Target, the THUMP domain of a probable tRNA sulfurtransferase from Halobacterium salinarum: GRAADAAADTFGVVSASPAVSVAPDLDAISDALAAAARAHYDGGAFAVDARRAGTHDFDSHDVNRVGGDAVWAAVEDDFQPVVDLDDPDITFFVEVRDAEAFVFLTH

Starting antibody Fv: VH: QVQLVQSGAEVKKPGASVKVSCKASGYTFTEYSMHWVRQAPGQGLEWMGYIKASNGNTKYHQNFKDRVTMTRDTSISTAYMELSRLRSDDTAVYYCARNDDDTDDDLWFKYWGQGTTVTVSS VL: DIVMSQSPSSLSASVGDRVTITCKSSQSLLDSKRKLNYLAWYQQKPGKSPKLLIYWAFLRDSGVPDRFSGSGSGTDFTLTISSLQPEDFATYYCQQSYNGATFGQGTKLEIK

Co-folded model of the target and the binder:
Amino acid sequence: GRAADAAADTFGVVSASPAVSVAPDLDAISDALAAAARAHYDGGAFAVDARRAGTHDFDSHDVNRVGGDAVWAAVEDDFQPVVDLDDPDITFFVEVRDAEAFVFLTH
Amino acid sequence: QVQLVQSGAEVKKPGASVKVSCKASGYTFTEYSMHWVRQAPGQGLEWMGYIKASNGNTKYHQNFKDRVTMTRDTSISTAYMELSRLRSDDTAVYYCARNDDDTDDDLWFKYWGQGTTVTVSS
Amino acid sequence: DIVMSQSPSSLSASVGDRVTITCKSSQSLLDSKRKLNYLAWYQQKPGKSPKLLIYWAFLRDSGVPDRFSGSGSGTDFTLTISSLQPEDFATYYCQQSYNGATFGQGTKLEIK
């Protein structure tokens, strides 16, 4: 969060949020991403960066697309969101596992 | 559930070769890489390299590239590591380990075999 | 190779203690684009295979108790056990994956 950002600036430490654990399905992941966006997105360029291990009825590209849509929808009423996969201001990470998915961010 | 089962202990003389097998189950074998890591008695862990199960491509650590050969047989979901021209300092437990996700860029090892003890003595 | 140095090499502690183990790399493990560090921590008990505890320097793997935490960035990393339990007797290894894989030499934790 905000304290971690200040520490990163002071010591060259790049901050990451604590991870949120959700069910490993696209709906739960999308809800978590929307919540993370409402709490932390502040108007810059964003990206969703997913990795997947295990057996699921979706792949990491599905998470990137559906998750990106969820972040966009969560913030579009208050901002004009921009997606930039190469140089984002904030990245929403998803680590999909067999029994859970982790959602976290860096900026 | 993911399981990696390795072949049994080996005793070898200097100059010989050893081939250790690692049979995988509980996941789609061709979606991941299989890594090999060894541990000499009382020592830390030493990464040896990997083989990509889908196509057989390998990457070997510089210390082993002249003596190690990694192969796999996708029909029985088994990876192999062969180390030639054995020396006494090759005495170690040899582990197979699967990387954590379906890319070969990430070298986190969540799943490990039980280890195979190789003893090299004259 | 990227050299990984752990400190201390061994330590003894009592149940309930807070334990800190450090790991230093010879070069930065930070992915400047992702802003994540290619650093993992493993636990290994005698006669057993290593067990992944933490990856991306901070993210606990599934099923790892929350008394284990990781922190740090760049070249300096820390594993903390907030309240030591008898089952935490083990050797701990850090591992970089920025380029290939390199493990630290290990830290042996003994319970008093």
């Amino acid at each position: 969060g905000r304290a971690a950002d200040a520490a990163a600036d002071t010591f060259g430490v790049v901050s990451a949020s604590p991870a949120v654990s959700v069910a490993p399905d696209l709906d739960a992941i999308s809800d978590a991403l929307a919540a993370a966006a409402r709490a932390h997105y502040d108007g810059g360029a964003f990206a969703v960066d997913a990795r997947r291990a295990g057996t699921h009825d979706f792949d990491s590209h599905d998470v990137n697309r559906v998750g990106g849509d969820a972040v966009w929808a969560a913030v579009e009423d208050d901002f004009q969101p921009v997606v930039d996969l190469d140089d984002p201001d904030i990245t929403f990470f998803v680590e999909v596992r067999d029994a859970e998915a982790f959602v976290f961010l860096t900026h | 559930q993911v399981q990696l089962v390795q072949s049994g202990a080996e005793v070898k003389k200097p100059g010989a070769s050893v081939k250790v097998s690692c049979k995988a189950s509980g996941y789609t074998f061709t979606e991941y890489s299989m890594h090999w890591v060894r541990q000499a008695p009382g020592q830390g862990l030493e990464w040896m390299g990997y083989i990509k199960a889908s196509n057989g491509n390998t990457k070997y650590h510089q210390n082993f590239k002249d003596r190690v050969t990694m192969t796999r047989d996708t029909s029985i979901s088994t990876a192999y590591m062969e180390l030639s021209r054995l020396r006494s300092d090759d005495t170690a437990v040899y582990y197979c380990a699967r990387n954590d996700d379906d890319t070969d860029d990430d070298l986190w090892f969540k799943y490990w075999g039980q280890g195979t003890t190789v003893t090299v003595s004259s | 190779d990227i050299v990984m140095s752990q400190s201390p090499s061994s330590l003894s502690a009592s149940v309930g203690d807070r334990v800190t183990i450090t790991c230093k790399s010879s070069q930065s493990l930070l992915d400047s684009k992702r802003k994540l560090n290619y650093l993992a921590w493993y636990q290994q008990k005698p006669g057993k295979s290593p067990k992944l505890l933490i990856y991306w320097a901070f993210l606990r793997d599934s099923g790892v108790p929350d008394r284990f935490s990781g922190s740090g960035s760049g070249t300096d990393f820390t594993l903390t056990i907030s309240s030591l339990q008898p089952e935490d007797f083990a050797t701990y290894y850090c591992q970089q994956s920025y380029n290939g894989a390199t493990f630290g030499q290990g830290t042996k934790l003994e319970i008093k």

Antibody residues are marked HC (heavy chain) or LC (light chain), and unmarked residues belong to the target. Numbering is sequential along each chain.

The site combined a charged region (D49, R51, R52, E95, R97) with a hydrophobic surface (V14, F93, F102, F104). In the starting design, four aspartates of CDR-H3 paired with the three arginines, LC R34 paired with D49, and CDR-L1 and CDR-L2 covered the hydrophobic surface. Each step mutated the best design so far, called the parent. All structures and binding effects were computed and would need experimental confirmation.

## Step 1: HC 108, LC 34 and 56

Taken as a set, HC W108->Q / LC R34->M / LC W56->Y appeared in the model to strongly disfavor binding. In the parent, LC R34 formed a salt bridge with D49, LC W56 lay against R51 and hydrogen-bonded to E95, and HC W108 only grazed R51. Methionine cannot form that bridge, but the mutant could not be placed reliably and no single mutation could be blamed. The parent was kept.

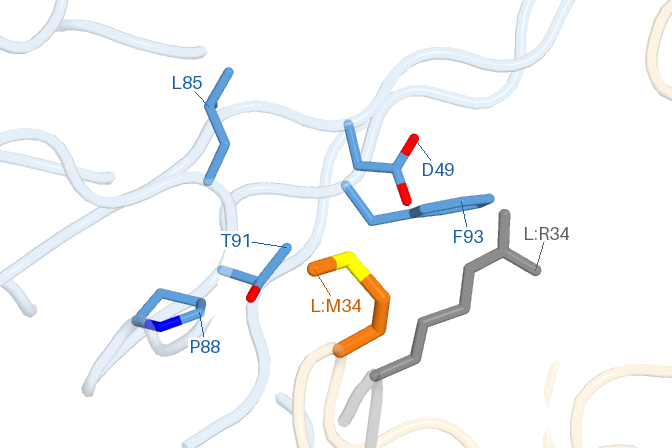
LC R34->M near D49 and F93, with the old side chain gray, the new one orange and target residues blue. Throughout, dashed lines are the polar contacts of just the one model drawn; the text goes by what most predictions agree on, which may be fewer bonds.

## Step 2: LC 35 and 56

With LC K35->Y / LC W56->Y, the antibody was predicted to bind far worse. LC K35 had rested on V14, and LC W56 on R51. No dependable structure emerged to show what the tyrosines did. Although this step shared LC W56->Y with the first, neither isolated it. Both mutations were discarded.

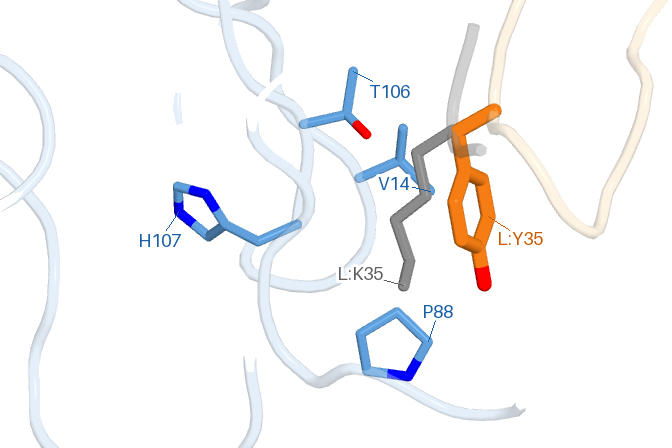
LC K35->Y near V14, P88, T106 and H107.

## Step 3: LC 30

When LC L30->T was tried, binding probably dropped, per the model. The leucine had packed against V14, whereas threonine found no lasting contact, suggesting that a shorter, more polar side chain covered this hydrophobic spot less well. Elsewhere, HC D105 replaced HC D106 in a salt bridge with R51. The leucine was retained.

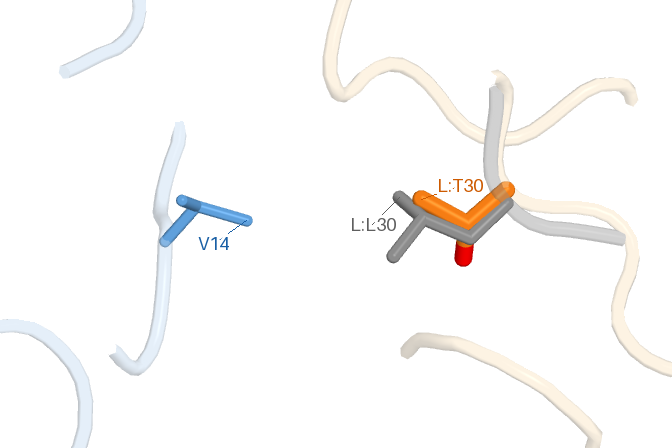
LC L30->T near V14.

## Step 4: LC 55 and 58

LC Y55->H / LC F58->Y was evaluated, and the prediction was strongly unfavorable. The framework residue LC Y55 had lain against E95 and R97, hydrogen-bonding to the latter, while LC F58 covered A16 and F104. Histidine may have lacked reach, or the added hydroxyl may have suited a nonpolar patch poorly, but the mutant complex was too uncertain to tell. The parent stood.

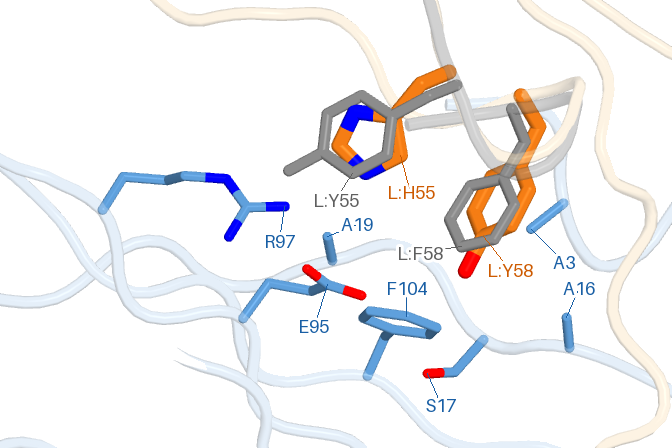
LC Y55->H / LC F58->Y near A16, E95, R97 and F104.

## Step 5: HC 101 and 108

On assessment, HC D101->N / HC W108->Y was predicted to underperform the parent. The asparagine still lay against R51 but lost the salt bridge, and the tyrosine brushed R51 as tryptophan had. The antibody shifted, separating HC D100 from R97 and LC L36 from F104. Losing two salt bridges without a new one may have contributed. Neither mutation was kept.

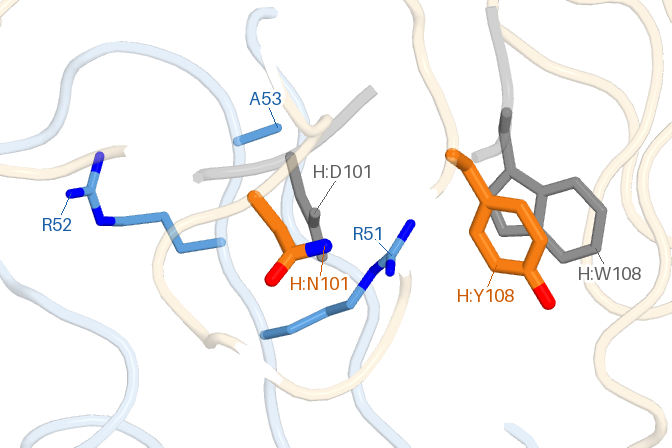
HC D101->N / HC W108->Y near R51, R52 and A53.

## Step 6: HC 33, 101 and 103

Taken together, HC S33->G / HC D101->S / HC T103->R appeared to favor binding in the model. HC T103 had no stable contact, but the arginine paired with D49, hydrogen-bonded to the A50 backbone and lay along R51. HC S101 kept the packing against R51 without the salt bridge, and HC 33 stayed out of contact. The arginine plausibly outweighed the losses, which included the bridge from HC D100 to R97, although it was not tested alone. All three mutations were carried forward.

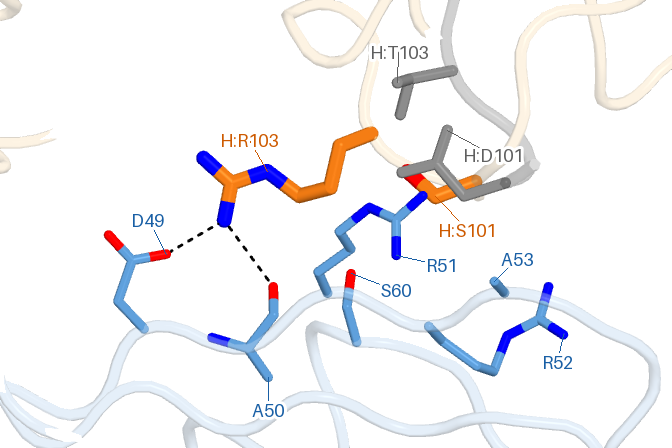
HC D101->S / HC T103->R near D49, A50 and R51.

## Step 7: HC 100

With HC D100->H, the antibody was expected to bind better. The aspartate had paired with R51 in this parent, whereas histidine only skimmed A53 and E95. The antibody shifted, LC Y55 left R51, and LC K33 gained a hydrogen bond to the D86 backbone. These contacts did not readily explain the gain, though removing a negative charge near E95 may have helped. This design became the parent.

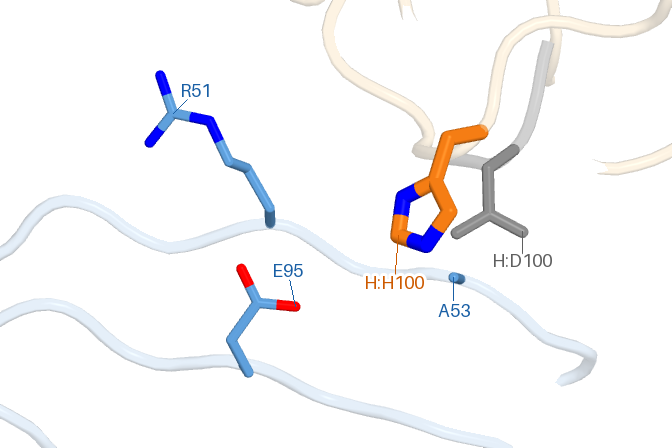
HC D100->H near R51, A53 and E95.

## Step 8: HC 100 and LC 56

HC H100->R / LC W56->Y was tried, and modelled binding held steady. The arginine packed against A53 and paired with E95, but came close to the like-charged R97. The tyrosine touched R51 more lightly than tryptophan had, and HC R103 lost its bonds to D49 and A50. Gains and losses may have cancelled. LC Y56 was thus tolerated in this setting, but the parent was retained.

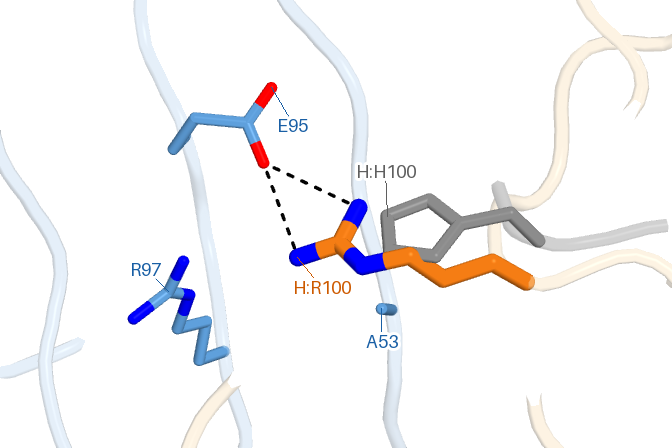
HC H100->R near A53, E95 and R97.

## Step 9: HC 31

HC E31->D was evaluated, and the computed effect on binding was neutral. Both side chains formed a salt bridge with R52, suggesting that either length could deliver the negative charge. The mutation was not adopted at this step.

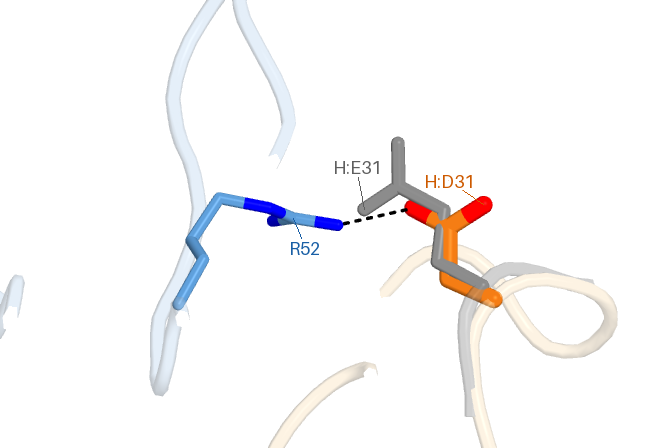
HC E31->D near R52.

## Step 10: LC 99

When assessed, LC N99->D was predicted to perform like the parent. Neither residue at this CDR-L3 position held a contact with the target, consistent with the lack of effect. Small rearrangements elsewhere brought no net benefit, and the parent stayed.

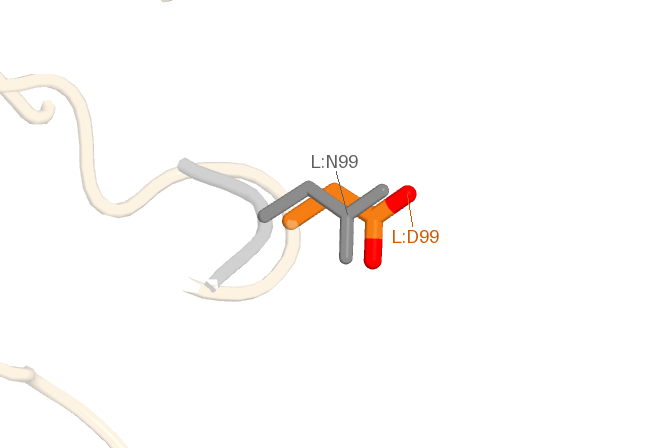
LC N99->D, with no target residue close enough to draw.

## Step 11: HC 101 and 103

Taken as a pair, HC S101->G / HC R103->S appeared to sharply weaken predicted binding. HC S103 hydrogen-bonded to R51 but lacked the arginine's links to D49 and A50, and glycine gave up the packing against R51. The antibody moved, and HC E31, HC Y32 and HC D102 lost bonds to R52 or G54. The two original residues probably helped hold the heavy chain in place, though their shares were not separated. Both were retained.

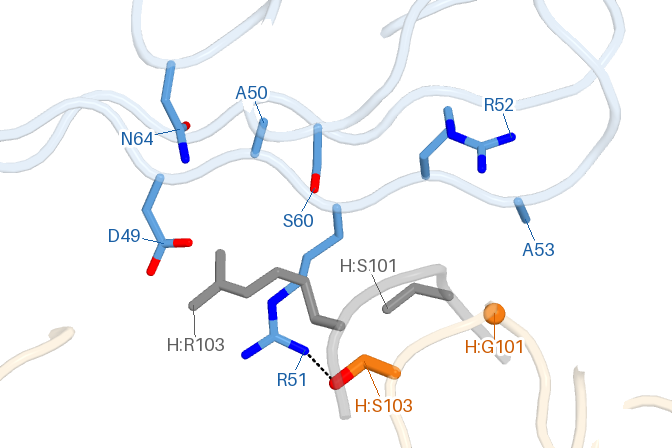
HC S101->G / HC R103->S near D49, A50, R51 and R52.

## Step 12: LC 31

With LC D31->N, the antibody was predicted to bind worse. Neither residue engaged the target consistently, so direct contacts did not explain the result. Elsewhere, HC H100 gained a hydrogen bond to E95, while HC D102 lost its salt bridge with R52 and LC K33 its bond to D86. The aspartate may have supported the shape of the neighboring basic stretch of CDR-L1, and it was kept.

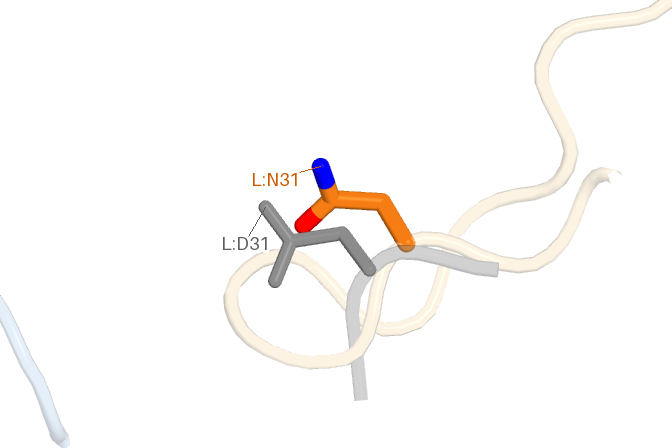
LC D31->N, with no target residue near enough to show.

## Step 13: LC 36, 55 and 58

LC L36->H / LC Y55->E / LC F58->Y was tried, and binding fell steeply, per the model. In the parent, LC L36 covered F93 and T106, LC Y55 hydrogen-bonded to E95 and R97, and LC F58 covered A16 and F104. No trustworthy complex was obtained for the mutant. Added polarity against the phenylalanines and a negative charge beside E95 were both possible causes. The set was discarded.

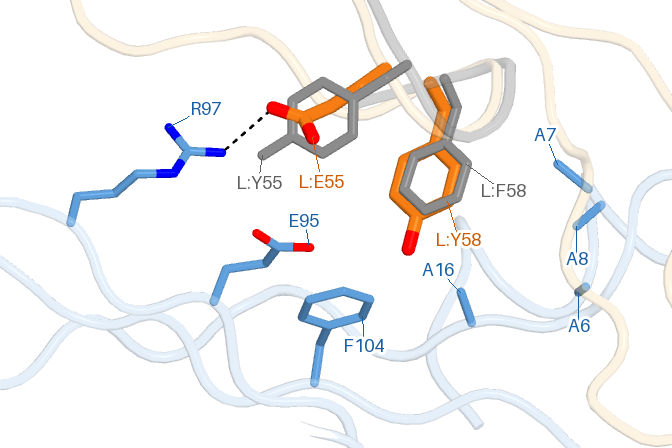
LC Y55->E / LC F58->Y near A16, E95, R97 and F104.

## Step 14: HC 31 and 105

HC E31->D / HC D105->E was evaluated, and the prediction was slightly favorable. HC 31 kept its salt bridge with R52, and HC 105 had no persistent contact before or after. LC K33 gained a bridge with D87, while HC D102 lost one with R52. Since HC E31->D alone had been neutral, the small gain probably came from HC D105->E or the combination, by a route the contacts left unclear. Both entered the parent.

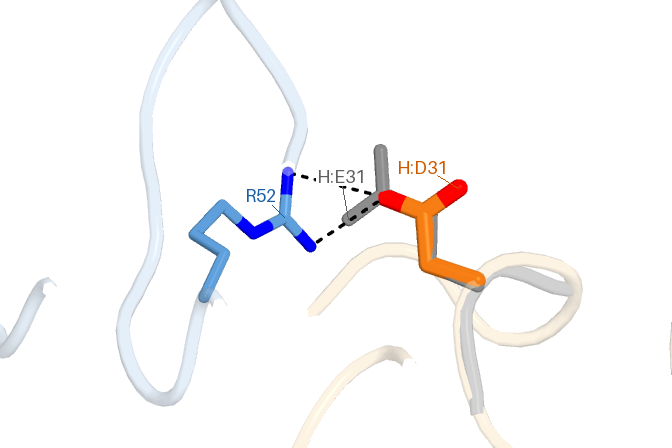
HC E31->D beside R52.

## Step 15: HC 100 and 105

On assessment, HC H100->D / HC E105->D was predicted to fall far short of the parent. Histidine had lightly touched R52, A53 and E95; the restored HC D100 lay against A53 and hydrogen-bonded through its backbone to R51. HC 105 remained out of contact. The antibody shifted, and HC D31 and HC Y32 lost bonds to R52. This agreed with step 7 in disfavoring aspartate at HC 100, although the second reversion may have contributed. The parent was kept.

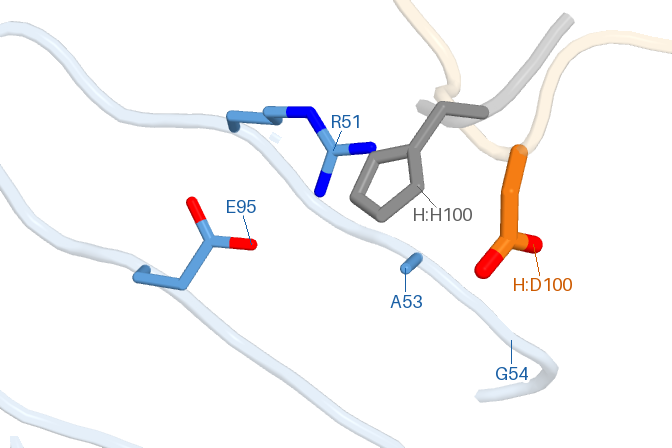
HC H100->D near R51, A53, G54 and E95.

## Final design

The best design came from step 14 and carried HC E31->D / HC S33->G / HC D100->H / HC D101->S / HC T103->R / HC D105->E, with the light chain unchanged. It was predicted to bind far better than the start, through a confidently modelled interface.

Final sequence: VH: QVQLVQSGAEVKKPGASVKVSCKASGYTFTDYGMHWVRQAPGQGLEWMGYIKASNGNTKYHQNFKDRVTMTRDTSISTAYMELSRLRSDDTAVYYCARNHSDRDEDLWFKYWGQGTTVTVSS VL: DIVMSQSPSSLSASVGDRVTITCKSSQSLLDSKRKLNYLAWYQQKPGKSPKLLIYWAFLRDSGVPDRFSGSGSGTDFTLTISSLQPEDFATYYCQQSYNGATFGQGTKLEIK

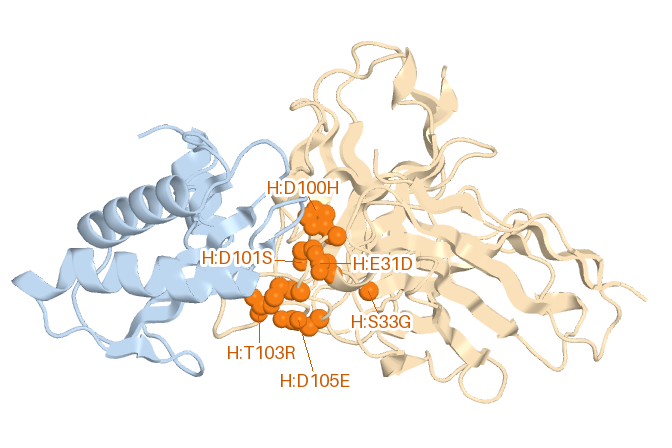
The final complex, with the target pale blue, the antibody pale orange and side chains that differ from the start as orange spheres.

## What the predictions favored

On the charged region, the predictions favored a mixed-charge CDR-H3 over the more acidic original. The preferred combination had arginine at HC 103 reaching D49, serine at HC 101 against R51, and histidine rather than aspartate at HC 100 near E95. Acids remained opposite the target's arginines, with HC D106 at R51 and either aspartate or glutamate at HC 31 for R52. HC Y32 and HC D102 added hydrogen bonds around R52, G54 and S60.

On the light chain, they favored keeping hydrophobic LC L36, LC F58 and LC L59 over F93, F104 and F102, along with LC R34 at D49, LC Y55 at E95 and R97, and an aromatic LC 56 beside R51. Support for these came from contacts and combined mutations rather than single substitutions.

The changes to avoid, by these predictions, were shrinking HC 101 and HC 103 together, making LC 55 and LC 58 more polar together, and probably shortening LC L30 to threonine. Replacing LC D31 with asparagine was also disfavored, so a residue without a target contact was not necessarily free to change.